A binder for this site on a PilZ domain-containing protein has to handle mixed chemistry: hydrophobic side chains, charges of both signs and exposed backbone, much of it on loops. Covering the greasy parts is favorable, but a polar group that loses its water generally needs a new partner.

Target sequence: MESDMTGENEVLERRKRQRFIARRDGAHCFWVSFGGERLPVLDLSLEGFAVPAATPPEANREFDLVLHCDGVVEEVRGQARVVNFIASAAGGQAGCLFDGFEGEGAARLQAWLSDHVQAVSVLPVSEDEAADIVTGPSLV

The starting design is a helical minibinder of 86 residues: MKEALREAYKELKKLGKSNDEDSAQAIEIIAIFIVKMLDPEERKKIYEKLEDFYESYLLEAPPEEKSKRKKELQEILLEAIEKLLQ

Folding the sequences together gives this model.
Amino acid sequence: MESDMTGENEVLERRKRQRFIARRDGAHCFWVSFGGERLPVLDLSLEGFAVPAATPPEANREFDLVLHCDGVVEEVRGQARVVNFIASAAGGQAGCLFDGFEGEGAARLQAWLSDHVQAVSVLPVSEDEAADIVTGPSLV
Amino acid sequence: MKEALREAYKELKKLGKSNDEDSAQAIEIIAIFIVKMLDPEERKKIYEKLEDFYESYLLEAPPEEKSKRKKELQEILLEAIEKLLQ
Repeated sequence: MESDMTGENEVLERRKRQRFIARRDGAHCFWVSFGGERLPVLDLSLEGFAVPAATPPEANREFDLVLHCDGVVEEVRGQARVVNFIASAAGGQAGCLFDGFEGEGAARLQAWLSDHVQAVSVLPVSEDEAADIVTGPSLV
Repeated sequence: MKEALREAYKELKKLGKSNDEDSAQAIEIIAIFIVKMLDPEERKKIYEKLEDFYESYLLEAPPEEKSKRKKELQEILLEAIEKLLQ
């Protein structure tokens, strides 16, 4: 039982998967739909996301969702739940964790985030480097 | 590799004049890219400044605190890139 303990650097550490600010050139580029609402995604990772919320939503109750990426026809469908809420004078935000994905949703989300890294990087980041960043442990 | 580092240095200097969220994300990604090239002691210094910077963003710290932590992170990243380019 050896290097597949690599979960130590991705899952077992305090730092989860790397989170990304979900904007390009000042505009929201990811959106989530649930319960008839469509909200901008504030940050996104392979494990979860944040959305605006004026008041604390019901925590720890699973809900169905659809994620959208601007300019992409395909969708990511899955389930998530609210796990925290941060209030602020300008408004609040709810943090959500994914519970699961339908079909190839997890792989599609990974591809979206890899493309996002390449799009927002001022450096010439390769596809392999972007994938490593997306699947690697968070630095924060 | 050296070409990418020179570009990172140049872009990092430009980003110092902005406090918007786009510049924060660009700086974070540069940091992630660079830490893979550094020895453990230099990585640790950057991790500490990156944590301070991102924490100020997540907790919506006052603008002057965000600016201070951004500047500290930029300075240590510029120093790290200069070393890598030598």

All structures here, and all verdicts on whether binding rises, falls or holds, are computed rather than measured. Each mutant is made from, and compared with, the working design, meaning the best one so far. Substitutions are always in the binder.

The first mutant has tyrosine in place of Phe33 on helix 2, with lysine in place of Glu51 and glutamate in place of Tyr57 on helix 3. The old residues touch target Leu123, Val140 and Ile21, respectively. Predicted affinity increases, and all three are kept. In a shifted pose, Tyr33 retains target Leu123, adds Val125 and hydrogen-bonds to Glu129, while the other two positions lose contact. The new hydroxyl may help, but its effect is not isolated.

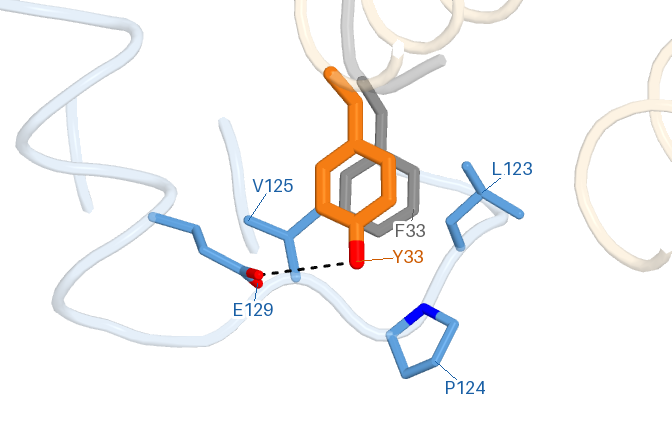
Tyrosine (orange) in place of Phe33 (gray), with target Leu123, Pro124, Val125 and Glu129 in blue. Only one of the repeated predictions is pictured each time, with dashes for its possible hydrogen bonds; the text follows the consensus of the predictions, so the two can differ.

Next come glutamine in place of Glu11, arginine in place of Lys36 and isoleucine in place of Tyr47, one per helix. Glu11 touches target Val122 and Leu123, Lys36 meets Asp132 and Ile133, and Tyr47 meets Leu139. Computed binding goes up, so the set carries forward. None of the three gains a firm contact, but the pose moves and binder Glu28 picks up target Phe20 and the Ile21 backbone, suggesting an indirect benefit.

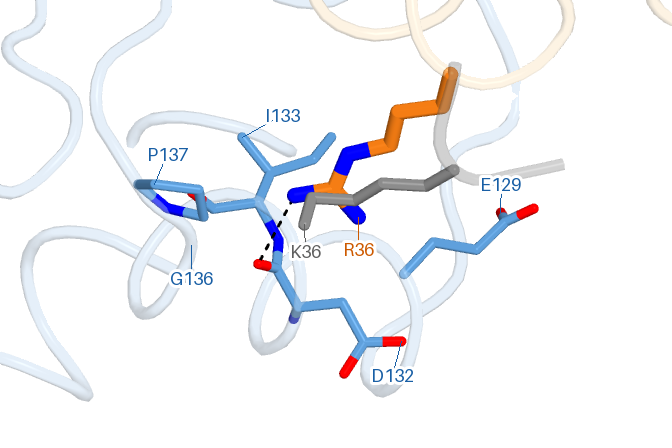
Arginine in place of Lys36, near target Glu129, Asp132 and Ile133.

Threonine in place of Glu28 changes a helix 2 residue that lies against target Phe20 and Ile21 and hydrogen-bonds to the latter's backbone. This mutant scores below the working design. Thr28 has no lasting contact, probably because it is too short to reach the loop.

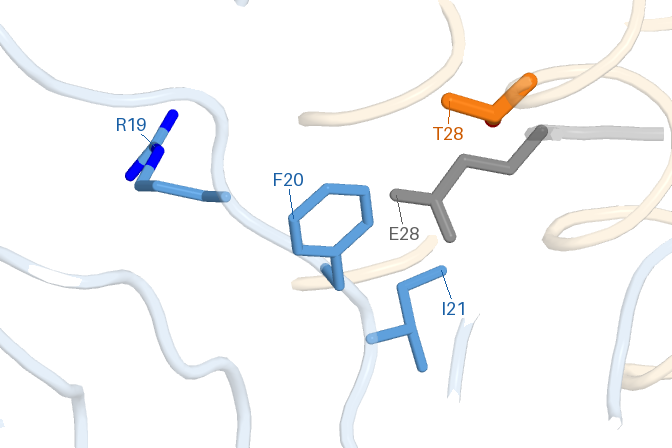
Threonine in place of Glu28, near target Arg19, Phe20 and Ile21.

With lysine in place of the same Glu28, predicted binding is weaker. Lys28 hydrogen-bonds to the backbone of target Arg19 but does not lie against Phe20 or Ile21, so reaching the backbone alone seems insufficient.

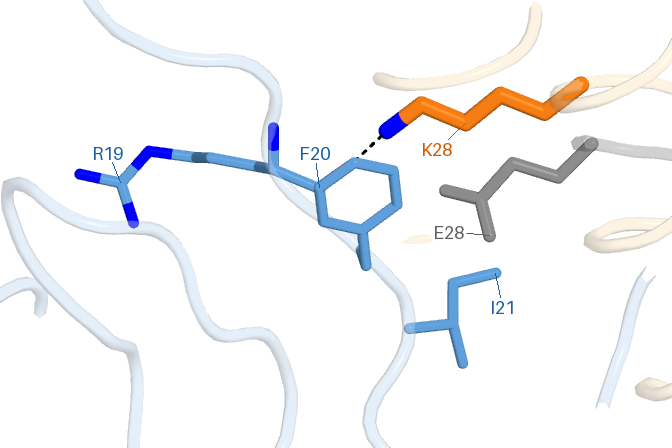
Lysine in place of Glu28, beside target Arg19, Phe20 and Ile21.

Glutamate in place of Arg36 reverses a charge that only grazes target Glu129, Asp132 and Ile133. Predicted affinity increases, and Glu36 stays. It has no stable target partner, though binder Leu59 gains target Gln93. The local contacts do not explain why an acid is preferred near two others.

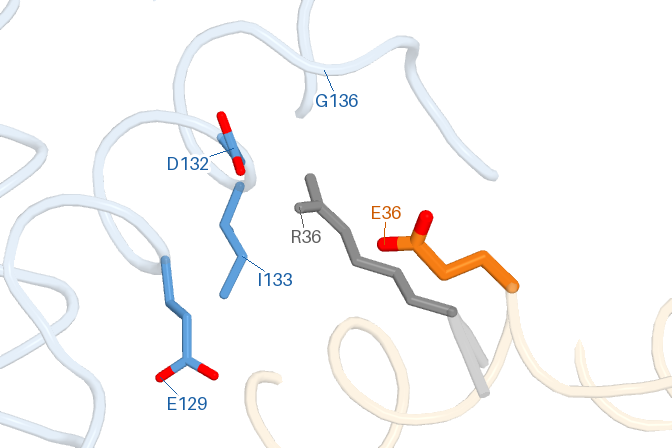
Glutamate in place of Arg36, near target Glu129, Asp132 and Ile133.

Methionine in place of Leu50 alters a helix 3 contact with target Leu139 and Val140. Computed binding goes down sharply. Met50 holds only Val140, the pose shifts, and binder Glu28 loses target Phe20 and its backbone hydrogen bond. In this design, leucine's branched shape may help seat the whole binder.

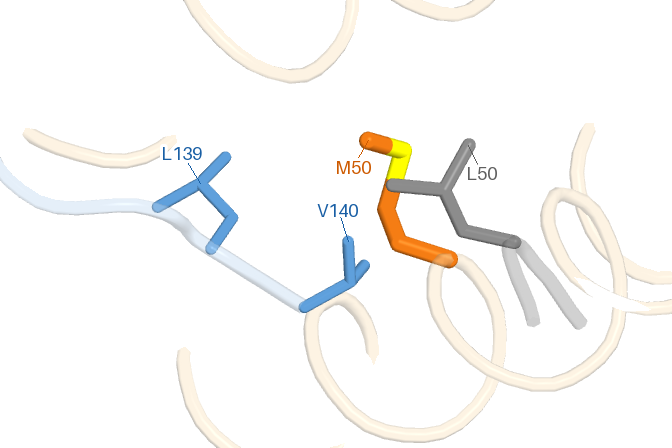
Methionine in place of Leu50, with target Leu139 and Val140.

Further along helix 3, arginine goes in place of Leu58, which rests against target Leu42 and Asp43. The mutant scores above the working design and replaces it. Arg58 forms a salt bridge with Asp43, and its backbone hydrogen-bonds to target Gln93. A positive charge plausibly suits that carboxylate better than a hydrocarbon does.

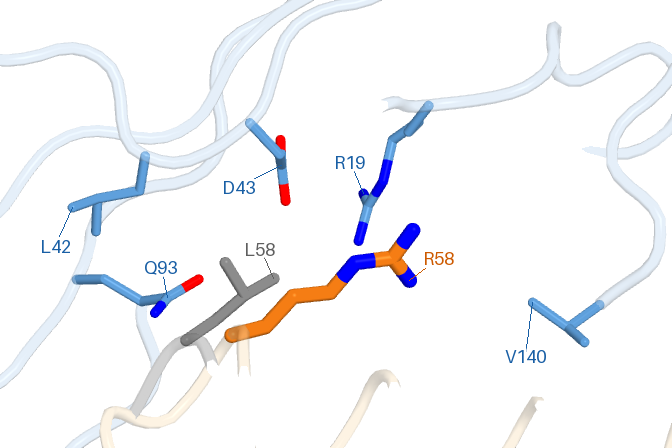
Arginine in place of Leu58, with target Leu42, Asp43 and Gln93.

Phenylalanine in place of Leu59 enlarges the neighboring residue, which touches target Ile86. Predicted binding is much weaker. The ring keeps Ile86 and adds target Gln93, but binder Phe53 loses target Ile21. The extra bulk may disturb how helix 3 sits.

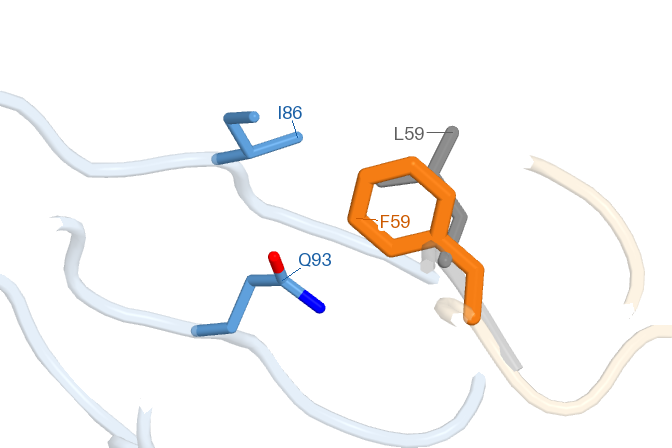
Phenylalanine in place of Leu59, with target Ile86 and Gln93.

On helix 1, glutamine in place of Glu7 removes a charge beside target Leu123. Predicted affinity decreases. Gln7 keeps Leu123 and adds target Pro124, so the contacts offer no clear reason.

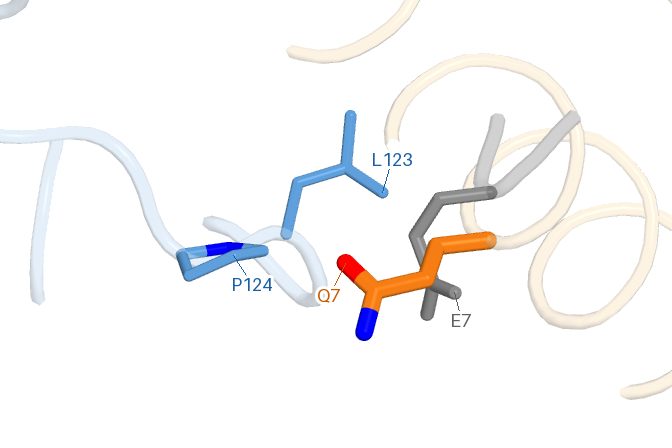
Glutamine in place of Glu7, with target Leu123 and Pro124.

The next mutant has alanine in place of Glu28, tyrosine in place of Lys51 and phenylalanine in place of Arg58. Their target partners are Phe20 and Ile21 for Glu28, Val140 for Lys51, and Asp43 and Gln93 for Arg58. It scores far below the working design. Ala28 loses contact, Tyr51 keeps Val140, and Phe58 trades the salt bridge for packing against target Arg19, Ile21 and Asp43. The lost polar pairings could both contribute.

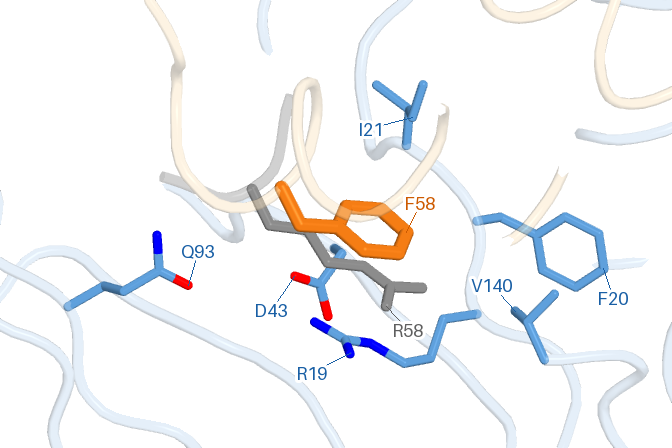
Phenylalanine in place of Arg58, with target Arg19, Ile21, Asp43 and Gln93.

Leucine in place of Ala24, isoleucine in place of Glu28 and glutamine in place of Tyr54 come together. All three old residues border target Ile21, and Tyr54 also touches target Val140 and hydrogen-bonds to Gln18. Computed binding goes down steeply. Leu24 settles against Ile21, but Ile28 merely brushes Gln18 and Gln54 keeps only Val140. Binder Ile29 and Ile32 also lose target Phe20, suggesting a looser hold on that loop.

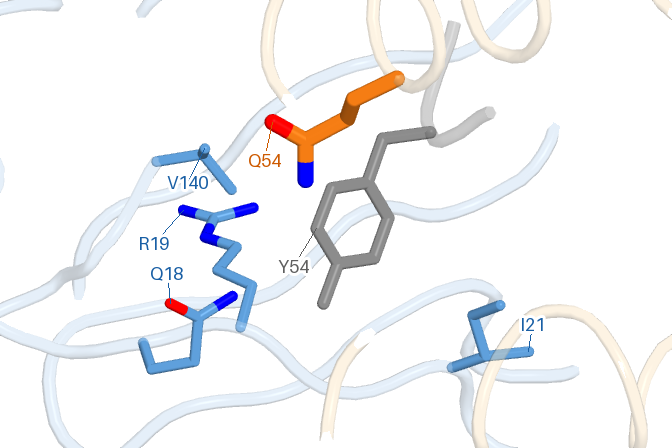
Glutamine in place of Tyr54, with target Gln18, Ile21 and Val140.

Now take tyrosine in place of Glu28 with lysine in place of Tyr33. Glu28 holds target Phe20 and Ile21, while Tyr33 holds Leu123, Val125 and Glu129. Predicted binding is stronger, and both are adopted. Tyr28 lies against target Arg19 and Phe20 and hydrogen-bonds to Gln18 and the Arg19 backbone, while Lys33 bonds to the backbone of target Pro124. A ring with a hydroxyl seems well suited to the Phe20 loop, although the credit belongs to the pair.

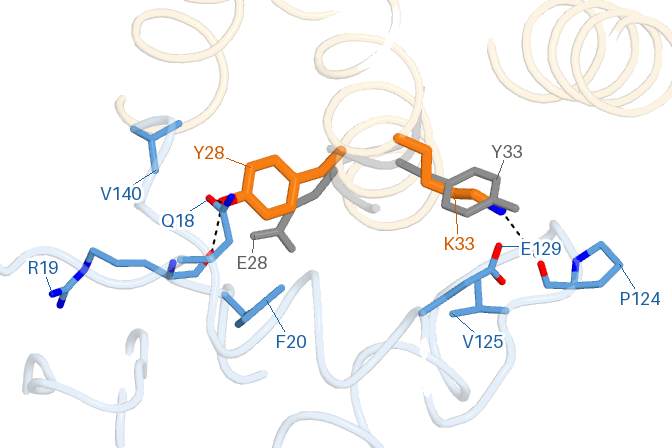
Tyrosine in place of Glu28 and lysine in place of Tyr33, with target Gln18, Arg19, Phe20, Pro124 and Glu129.

Methionine in place of Leu50 returns in this new background, where the leucine still touches target Leu139 and Val140. Predicted affinity is essentially unchanged, and leucine stays. Met50 now holds Leu139 alone, without a change of pose. The cost of this substitution apparently depends on the rest of the interface.

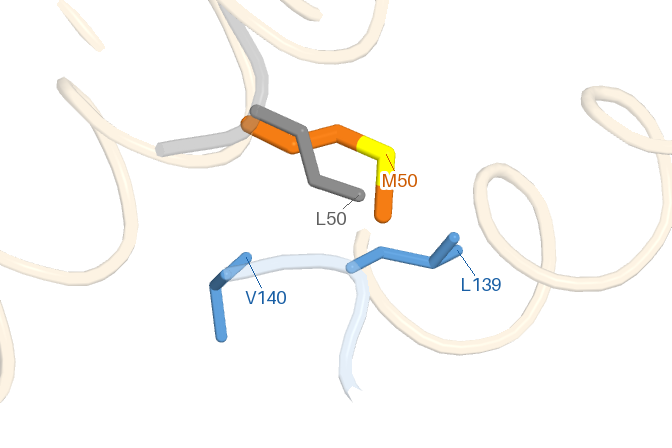
Methionine in place of Leu50, beside target Leu139 and Val140.

Aspartate in place of Tyr28 changes the residue spanning target Gln18, Arg19 and Phe20. Predicted affinity decreases greatly. Asp28 only skims Gln18, and binder Tyr54 loses target Phe20 and its hydrogen bond to Asp43. Like threonine, aspartate is probably too short.

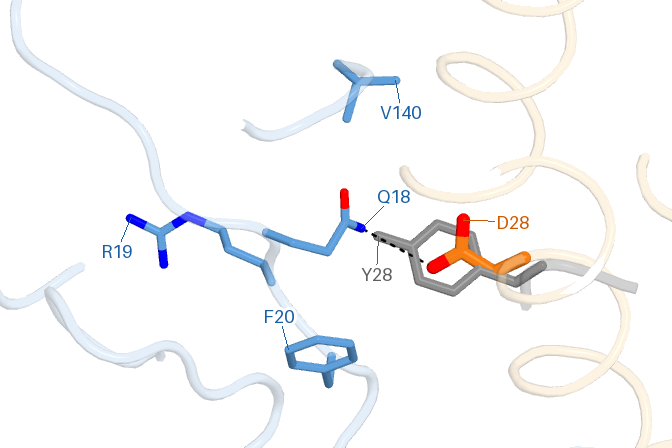
Aspartate in place of Tyr28, with target Gln18, Arg19 and Phe20.

Another mutant combines methionine in place of Ala26, valine in place of Ile30 and arginine in place of Glu60. The first two, on helix 2, touch target Val122 and Leu123, respectively, while Glu60, in a loop, has no regular partner. It scores far below the working design. Arg60 reaches target Ala90 and the backbone of Gly91 and Gly92, but Met26 only grazes Val120 and Val30 switches to Val122. Disturbed hydrophobic packing may outweigh the new hydrogen bonds.

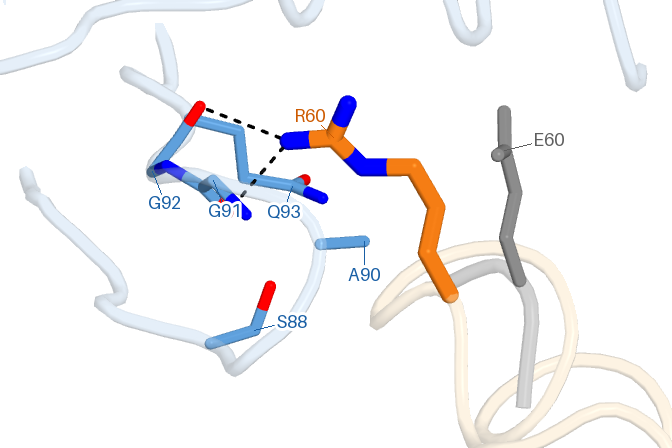
Arginine in place of Glu60, with target Ala90, Gly91 and Gly92.

Leucine in place of Ile32 is paired with alanine in place of Leu50. Both old residues touch target Leu139, with Ile32 also meeting Gln18 and Ile133, and Leu50 meeting Val140. Predicted binding is far weaker. Leu32 keeps Ile133 and Leu139, but Ala50 hardly reaches Leu139, and binder Gln25 loses hydrogen bonds to target Arg23 and His116. A gap left by alanine is a likely, though unisolated, cause.

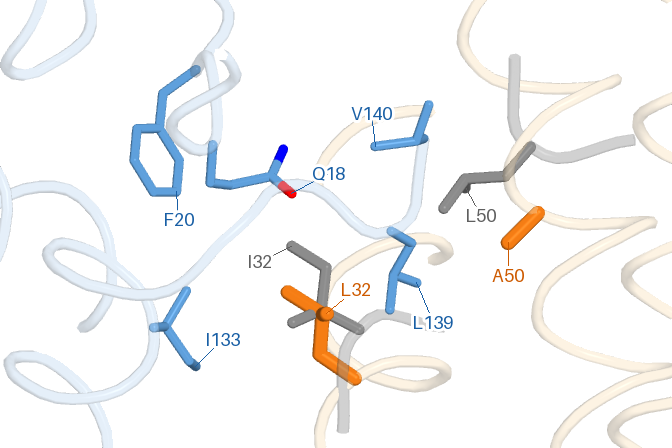
Leucine in place of Ile32 and alanine in place of Leu50, with target Ile133, Leu139 and Val140.

Methionine in place of Tyr28 and glutamate in place of Arg58 alter the contacts with target Gln18 through Phe20 and with Asp43 and Gln93, respectively. Computed binding goes down a long way. Both new residues make only glancing contact. Methionine lacks the hydroxyl and Asp43 may repel glutamate, so either could be responsible.

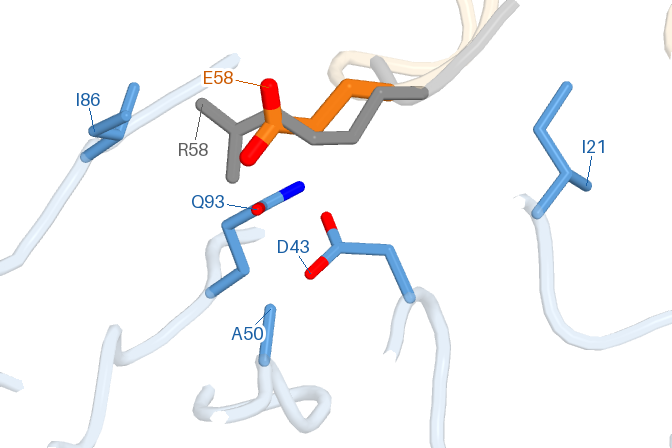
Glutamate in place of Arg58, with target Ile21, Asp43 and Gln93.

Valine in place of binder Glu21 changes a helix 2 residue that lies against target Arg23 and forms a salt bridge with it. Predicted affinity increases, and valine is kept. Val21 still touches Arg23, while binder Asp22 regains target Asp25 and Gly26, and Tyr28 adds target Val140. The salt bridge may be worth less than the closer fit, as is common for charge pairs exposed to water.

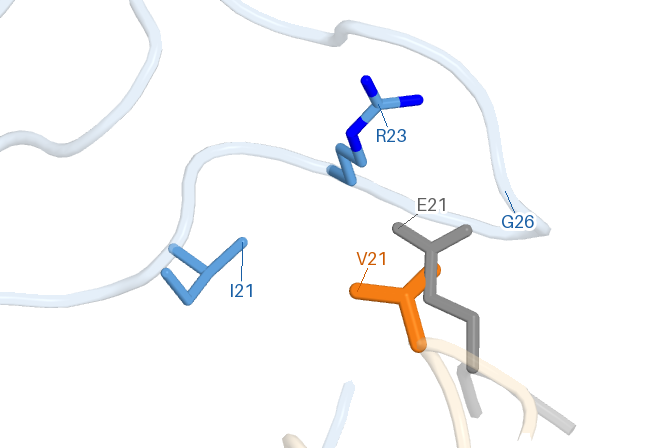
Valine in place of binder Glu21, with target Ile21, Arg23 and Gly26.

Threonine in place of Ile29 comes with phenylalanine in place of Leu50 and proline in place of Glu60. Ile29 touches target Phe20, Val117 and Val120, Leu50 touches Leu139 and Val140, and Glu60 now forms a salt bridge with Arg23. The mutant scores far below the working design. Thr29 meets only target Ser121, Phe50 keeps leucine's partners, and Pro60 has none. The lost hydrophobic packing and salt bridge are both plausible causes.

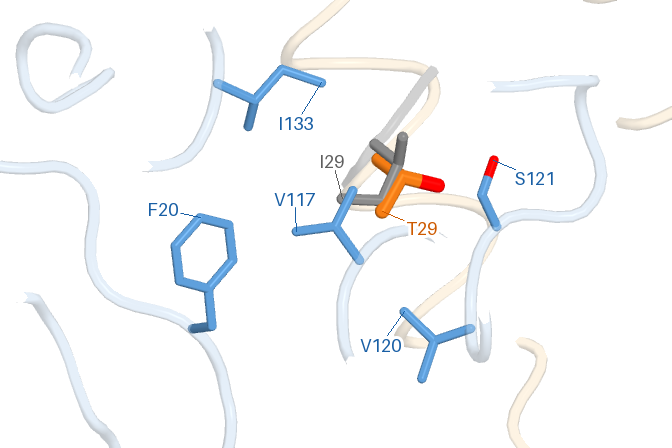
Threonine in place of Ile29, with target Phe20, Val117, Val120 and Ser121.

The best design overall is the one that gains Val21, and its predicted binding is far stronger than that of the start, with a confidently modelled interface. It carries Gln11, Val21, Tyr28, Lys33, Glu36, Ile47, Lys51, Glu57 and Arg58.

Final sequence: MKEALREAYKQLKKLGKSNDVDSAQAIYIIAIKIVEMLDPEERKKIIEKLKDFYESERLEAPPEEKSKRKKELQEILLEAIEKLLQ

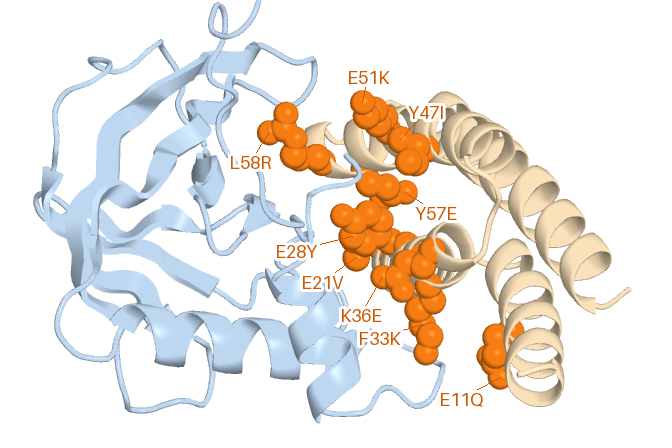
The final complex, with the target in pale blue, the binder in pale orange and side chains that differ from the start as orange spheres.

For this target, the predictions favor a side chain at binder position 28 that both covers target Phe20 and hydrogen-bonds to the nearby backbone, as tyrosine does. They favor arginine at 58 facing target Asp43, and valine over glutamate at 21. Binder Gln25 and Tyr54 supply further hydrogen bonds and packing, though neither is tested alone. The hydrophobic contacts come from binder Ile29 against target Phe20, Val117 and Val120, binder Ala26 and Ile30 against target Val122 and Leu123, and binder Ile32 and Leu50 around target Leu139.

The predictions disfavor short side chains or lysine at 28, phenylalanine at 59 and glutamine at 7, while methionine at 50 is tolerated in only one of two backgrounds. With less certainty, because the evidence comes from combined substitutions, they also argue against an acid at 58, a polar residue at 29 and a small one at 50.